Q: The target is an SCP-2 sterol transfer family protein from Alphaproteobacteria, with this sequence: MKELRCILFTDLEVLAAILDRRRKLNEPLPDGQVTGLRLEMSQGTRCTLLIDGGKHSLTIPEAELQAALLAHCMTKKVPLPAEADKSVYLIRGRATLMMTMNFNKSARLVSMVEERADSLPH

The starting binder is a nanobody: DVQLVESGGGLVQAGGSLRLSCAASGFTGIIYKSYWGRQAPGKGREWVSDIDAEFGDTYYASSVKGRFTISRDNAKNTLYLQMNNLKPEDTALYYCVKSILQGGIARLVWGQGTQVTVSS

The predicted pose of the binder on its target:
Amino acid sequence: MKELRCILFTDLEVLAAILDRRRKLNEPLPDGQVTGLRLEMSQGTRCTLLIDGGKHSLTIPEAELQAALLAHCMTKKVPLPAEADKSVYLIRGRATLMMTMNFNKSARLVSMVEERADSLPH
Amino acid sequence: DVQLVESGGGLVQAGGSLRLSCAASGFTGIIYKSYWGRQAPGKGREWVSDIDAEFGDTYYASSVKGRFTISRDNAKNTLYLQMNNLKPEDTALYYCVKSILQGGIARLVWGQGTQVTVSS
Repeated sequence: MKELRCILFTDLEVLAAILDRRRKLNEPLPDGQVTGLRLEMSQGTRCTLLIDGGKHSLTIPEAELQAALLAHCMTKKVPLPAEADKSVYLIRGRATLMMTMNFNKSARLVSMVEERADSLPH
Repeated sequence: DVQLVESGGGLVQAGGSLRLSCAASGFTGIIYKSYWGRQAPGKGREWVSDIDAEFGDTYYASSVKGRFTISRDNAKNTLYLQMNNLKPEDTALYYCVKSILQGGIARLVWGQGTQVTVSS
């Protein structure tokens, strides 16, 4: 038995999430004006920030994009189940955080916990 | 087109105060976040402060926390930065930045900046 949740982000939310994470990591602001944002699915989902009308670009790899979207959810207090498999896709041109719960894994884990009364990993 | 115009910079002695303003014009879209950044001579651009448009949550760089306060006046469409206890290392070009939606496109728009010079 599986459960699937999808969280769709606007392009503004994507941009803000990326910038907020870079700020928290003390990374500099983009060198120029962000004049566009492109989302692509090619062996993973990535975001490209177009700088100064496309004179330059900044590519945000999938791992950074996923970390930024997760952090944005934490800031907005959106529930993020620790046991969910998480990935980023494009749905209707929008960045989408997909979370999949597989309850068959949960059943095996519960059995092992009964043998170790004091600890559950998160 | 969206235009951001900063004002309120100038020359001030160490320990003094300035209030920066950023007026936004030429847009009817959504502003998601507003930021203050700065660039000192020979250095890269750095974050100073930001404010979330929906909830008003604020952030400050560690170098300015407790001395600087970001605020906004939605009625005047104006962003502010109150800078207190200024130090020579605060000398920089200060600029306003906004993330906006324009024509269905997410953008990060910059003003030209206002110079702040702190003498020792």

How does it sit on the target?

A: Nothing here is measured in a lab: the structures and the effect of each substitution are computed predictions. Numbering runs sequentially along each chain, without an antibody scheme.

In the binder's CDR1, Ile30 and Tyr32 rest on the target's helical Leu12, and Lys33 forms a salt bridge with target Asp20. In CDR2, Asp50 and Asp52 pair with target Arg23 and Lys76, respectively. CDR3 runs past target Leu12, Val34 and Thr35, while framework Trp47 and Trp110 cover target Leu29.

Q: The start is the running best for now. True or false: the Y35N variant is predicted to outperform it.

A: False, it is predicted to underperform. Binder Tyr35, in CDR1, only grazes the target's helical Ala16, Leu19 and Asp20, yet with asparagine the binder cannot be placed reliably. The ring may fill space or support the binder's own structure, though such light contacts leave the cause open.

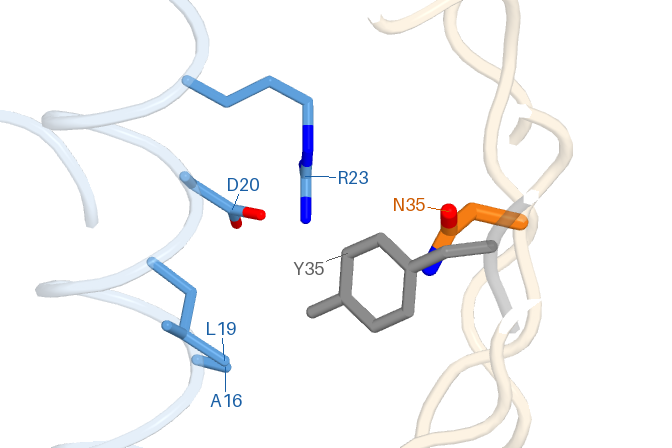
Y35N beside target Ala16, Leu19, Asp20 and Arg23, with the old side chain gray, the new one orange and target residues blue. The close-ups each come from a single predicted structure, whose polar contacts are dashed; the discussion ignores those that don't recur across predictions.

Q: Compared with the running best, does L108F improve binding?

A: No, predicted binding declines. Binder Leu108, in CDR3, nestles against target Leu19, Pro30 and Val34, and its backbone hydrogen-bonds to that of Val34. Phenylalanine yields no trustworthy arrangement, perhaps because a rigid ring fits poorly so close to the paired backbones.

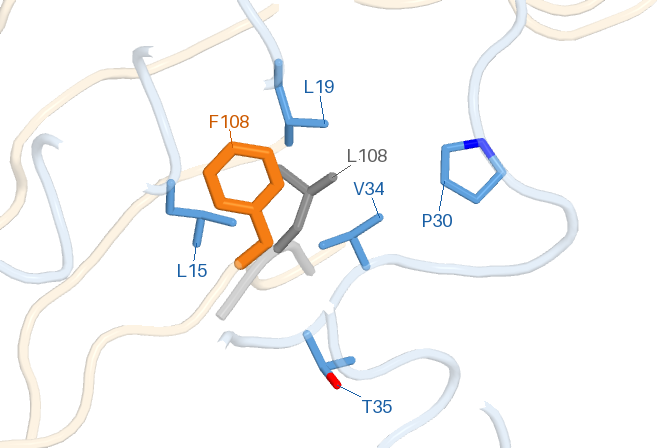
L108F among target Leu19, Pro30 and Val34.

Q: Will the target be bound less tightly after A106P?

A: Yes, less tightly, by the prediction. Binder Ala106, in CDR3, sits against the target's helical Asp11 and Leu12. The proline variant's position is uncertain. Proline restricts the backbone and removes its amide hydrogen, either of which could disturb this loop.

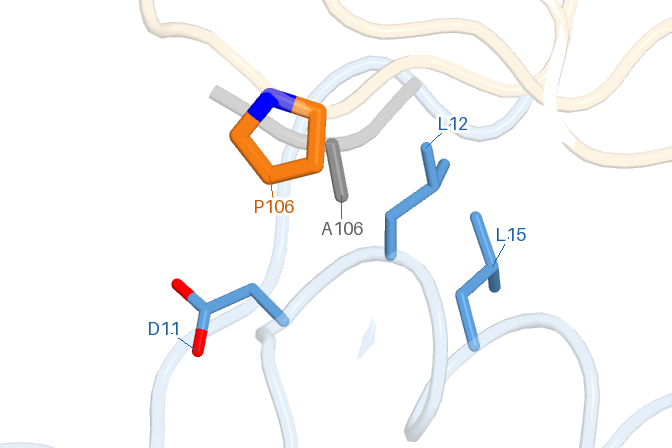
A106P next to target Asp11, Leu12 and Leu15.

Q: True or false: K33A would bind better than the running best.

A: False, it is expected to bind worse. Binder Lys33 pairs with target Asp20 but also lies near the like charge of target Arg23. Alanine can neither attract nor repel them, and no dependable complex emerges. The salt bridge seems to be worth more than the repulsion costs.

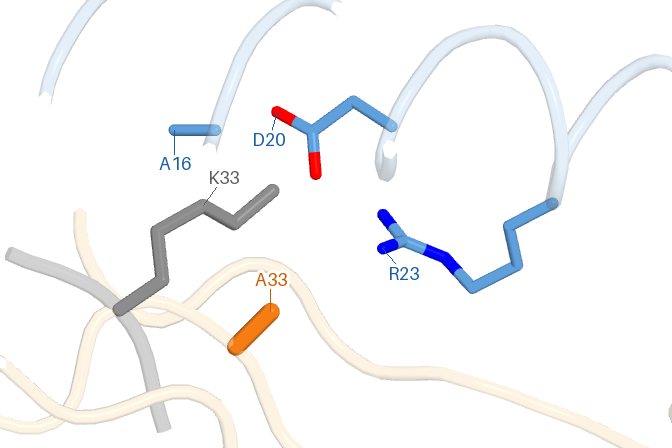
K33A facing target Ala16, Asp20 and Arg23.

Q: Does the R107M version improve on the running best?

A: Yes, predicted binding improves, and it becomes the running best. Binder Arg107, in CDR3, lies against Thr35 on a target strand, and methionine keeps that contact. The contacts therefore do not explain the gain, although a flexible, uncharged chain may suit threonine's methyl group better.

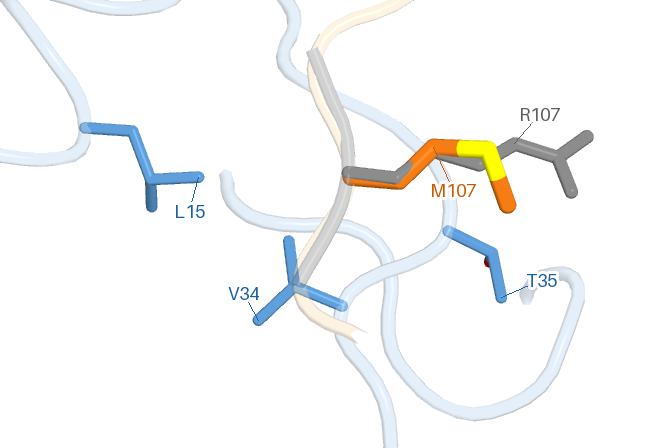
R107M alongside target Leu15, Val34 and Thr35.

Q: With Met107 carried forward, does A106Y loosen binding?

A: Yes, predicted binding is far weaker. Alanine's snug contact with target Asp11 and Leu12 gives way to an unresolved placement. A site that accommodates a methyl group probably lacks room for tyrosine.

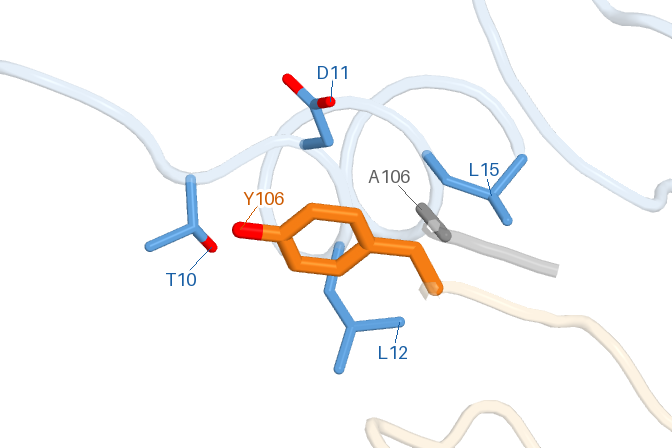
A106Y near target Thr10, Asp11, Leu12 and Leu15.

Q: True or false: going smaller, with A106G, would beat the running best.

A: False, it is predicted to fall far behind, with no clear binding geometry. Glycine removes the methyl group that meets target Asp11 and Leu12 and makes the backbone more flexible. Both effects may contribute, so smallness alone appears insufficient.

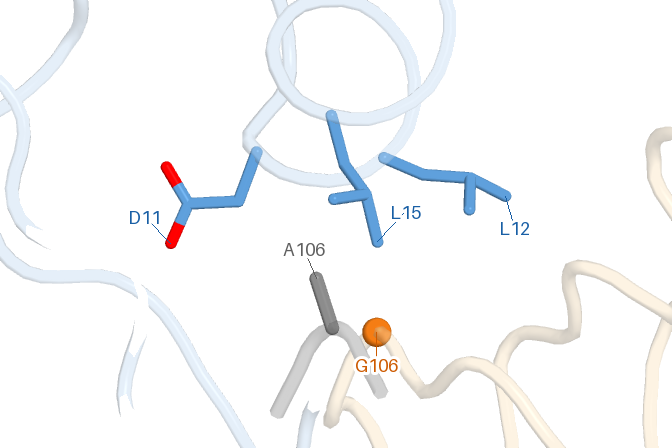
A106G beside target Asp11, Leu12 and Leu15.

Q: Against the running best, is binding improved by L108Y?

A: No, computed binding declines sharply. Leucine fits among target Leu19, Pro30 and Val34, whereas the tyrosine variant cannot be positioned with confidence. Together with phenylalanine, this suggests that aromatic rings are too bulky here.

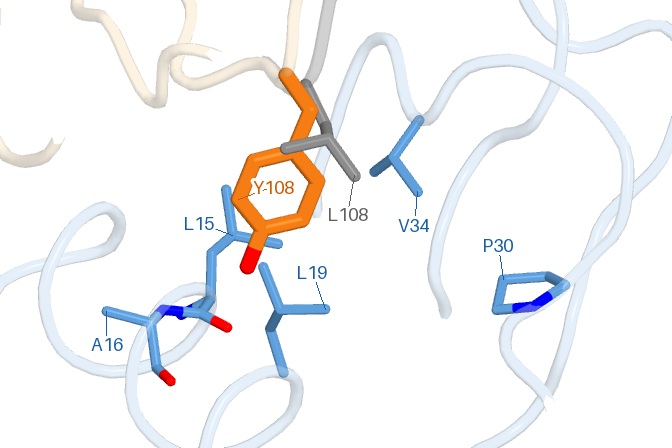
L108Y among target Leu15, Leu19, Pro30 and Val34.

Q: Is the target held less tightly after M107I?

A: Yes, less tightly, as modelled. Methionine leans on target Thr35, while isoleucine's contacts cannot be read reliably. Both are hydrophobic, but isoleucine branches next to the backbone, which may be awkward beside the target's strand.

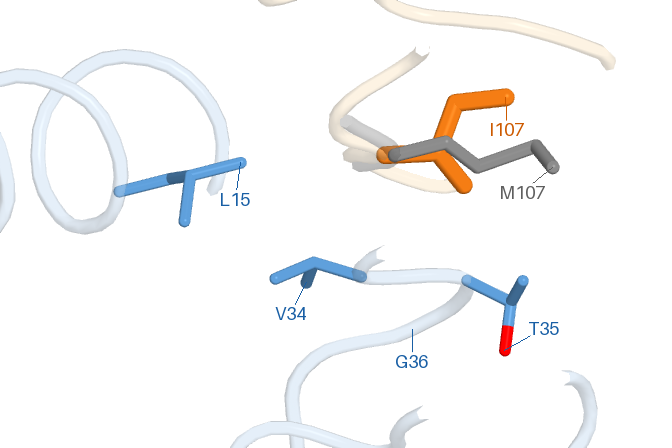
M107I alongside target Val34, Thr35 and Gly36.

Q: True or false: A106P, now combined with Met107, would outperform the running best.

A: False, it is again predicted to underperform. Alanine still meets target Asp11 and Leu12 in the running best, and proline again leaves the docking uncertain. Changing its neighbour apparently does not make proline acceptable.

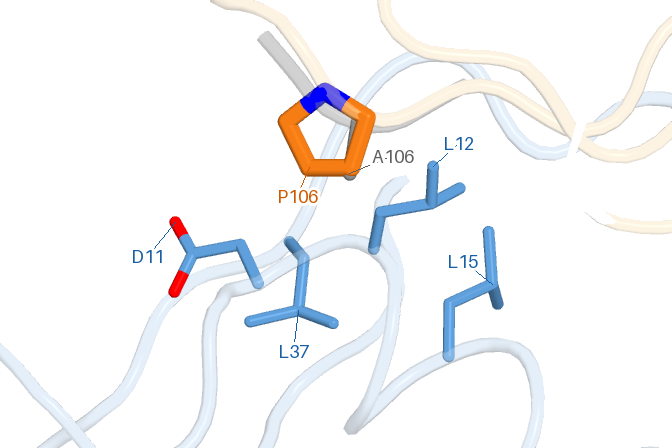
A106P near target Asp11, Leu12, Leu15 and Leu37.

Q: Does A106D bind better than the running best?

A: No, predicted binding is far worse, and no convincing complex results. Aspartate would put a negative charge where alanine touches the target's acidic Asp11 and hydrophobic Leu12, plausibly a poor match for both.

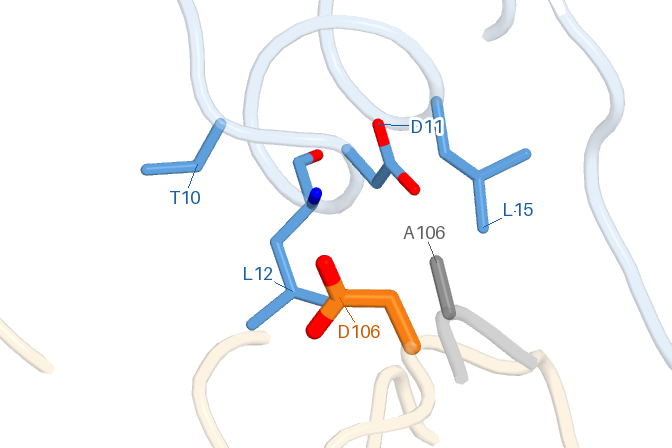
A106D, laid onto the earlier design's pose, beside target Thr10, Asp11, Leu12 and Leu15.

Q: Will F55Y weaken the hold on the target?

A: No, the predicted hold is about the same, so the running best stands. Binder Phe55, in CDR2, only brushes the target's helical Lys76, and tyrosine does likewise. Its added hydroxyl seems to find nothing useful to do.

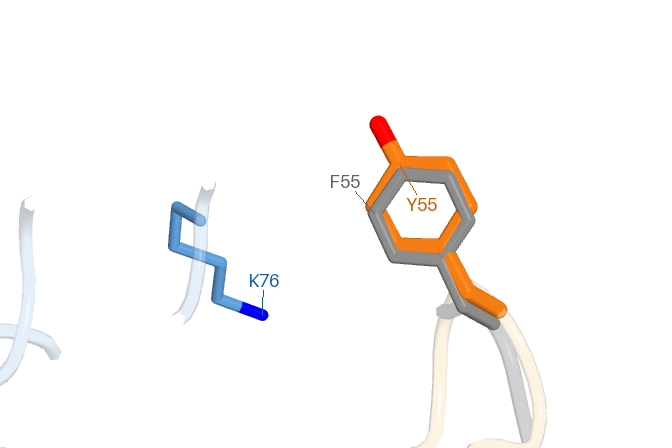
F55Y next to target Lys76.

Q: True or false: Y32W would surpass the running best.

A: False, it is expected to fall short. Binder Tyr32 rests against target Leu12 and Ala16 and hydrogen-bonds to target His72. With tryptophan, the binding mode is unclear. Its larger ring lacks the hydroxyl and may be unable to combine that packing with the hydrogen bond.

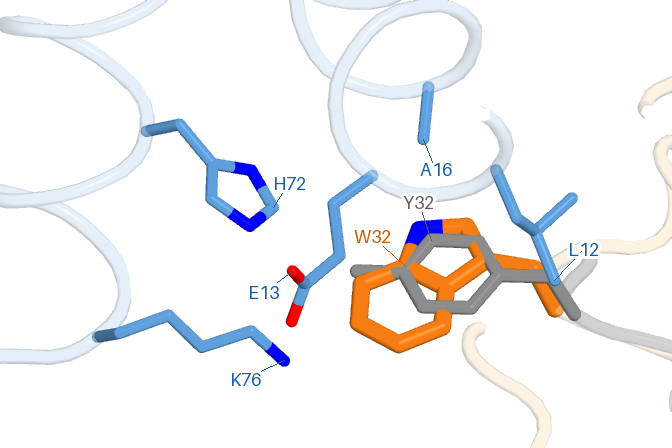
Y32W among target Leu12, Glu13, Ala16 and His72.

Q: Relative to the running best, does L101K improve binding?

A: No, modelled binding declines. Binder Leu101, in CDR3, makes only glancing contact with target Leu12 in the running best, and the lysine variant has no reliable placement. Positive charge may be unwelcome here, but the contacts do not show why.

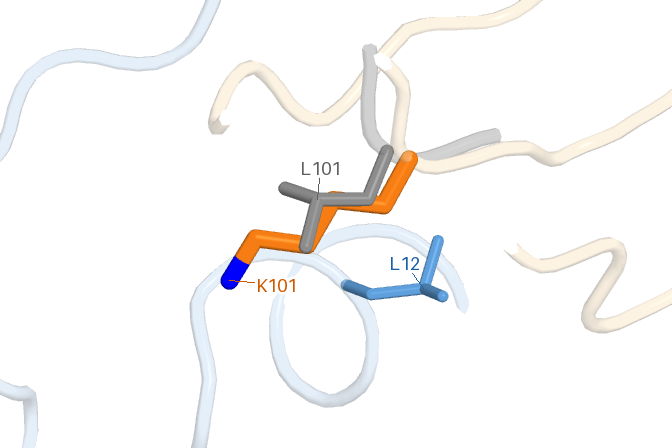
L101K near target Leu12.

Q: Will the target be bound less tightly after L101D?

A: No, more tightly, according to the prediction, making this the running best. Like leucine, aspartate only skims target Leu12, and elsewhere binder Tyr95 loses its contact with target Leu29. Neither explains the gain. The contrast with lysine suggests that charge matters, perhaps through loop shape or longer-range electrostatics.

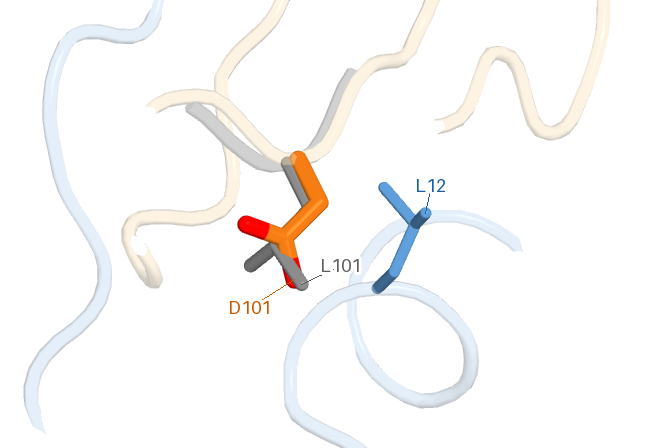
L101D near target Leu12.

Q: True or false: adding F55D to Met107 and Asp101 would outperform the running best.

A: True, it is predicted to do so, and it is carried forward. Where phenylalanine hardly reaches target Lys76, aspartate forms a salt bridge, the likely source of the gain given that tyrosine makes no difference. Elsewhere, binder Arg45 trades a salt bridge with target Asp31 for packing against target Leu29.

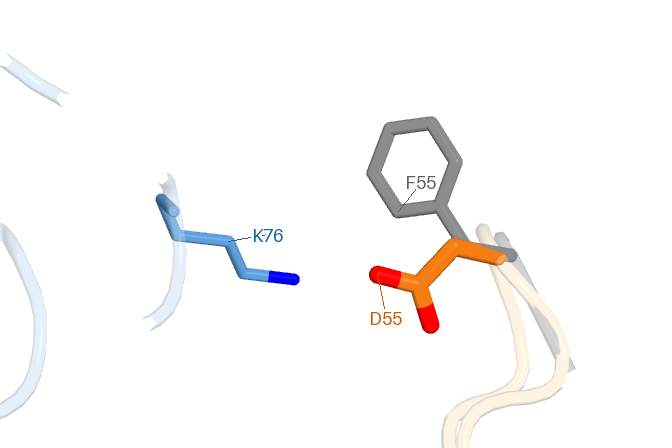
F55D next to target Lys76.

Q: Compared with that running best, does L108E improve binding?

A: Yes, predicted binding improves, and the substitution is kept. Glutamate retains leucine's contact with target Leu19 and the backbone hydrogen bond to Val34. It gives up packing against target Pro30 and Val34 but gains a salt bridge with target Arg23. Its slender chain plausibly fits where rings do not, while delivering a complementary charge.

The surroundings shift too. Binder Tyr35 settles against target Asp20 and Arg23, binder Lys33 now lies near target Lys24 instead of Arg23, and binder Trp47 loses contact with target Leu19 and Leu29.

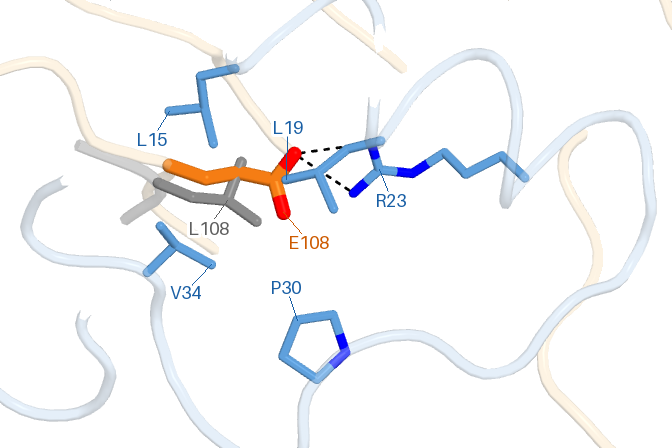
L108E among target Leu19, Arg23, Pro30 and Val34.

Q: Which variant ranks highest overall?

A: The one combining F55D, L101D, R107M and L108E: DVQLVESGGGLVQAGGSLRLSCAASGFTGIIYKSYWGRQAPGKGREWVSDIDAEDGDTYYASSVKGRFTISRDNAKNTLYLQMNNLKPEDTALYYCVKSIDQGGIAMEVWGQGTQVTVSS

Its predicted binding is far better than the start's, though the modelled interface is only moderately confident.

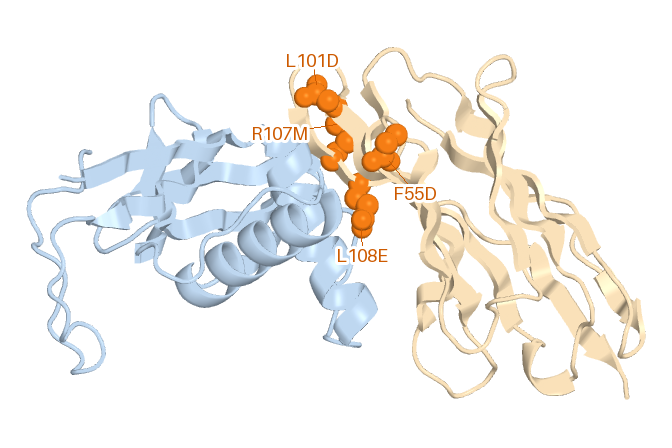
The whole final complex, with the target pale blue, the binder pale orange and the side chains that differ from the start as orange spheres.

Q: What does this target want from a binder?

A: The predictions favor a closely fitted CDR3. In the top variant, binder Ala106 and Glu108 form backbone hydrogen bonds with target Gly36 and Val34, respectively. Position 106 does best with alanine, 107 with flexible, uncharged methionine against target Thr35, and 108 with a slim acidic chain that lies along target Leu19 and reaches Arg23.

They also favor complementary charges along the target's helices: binder Lys33 opposite target Asp20, and binder Asp52 and Asp55 opposite target Lys76. Aspartate is preferred at binder position 101 too, for reasons the contacts leave unclear. Binder Tyr32 and Tyr35 supply aromatic packing, with Tyr32 also hydrogen-bonding to target His72.

On the binder, the predictions argue against proline, glycine, tyrosine or aspartate at 106, isoleucine at 107, aromatic rings at 108, lysine at 101 and tryptophan at 32, and against trimming Lys33 to alanine or Tyr35 to asparagine.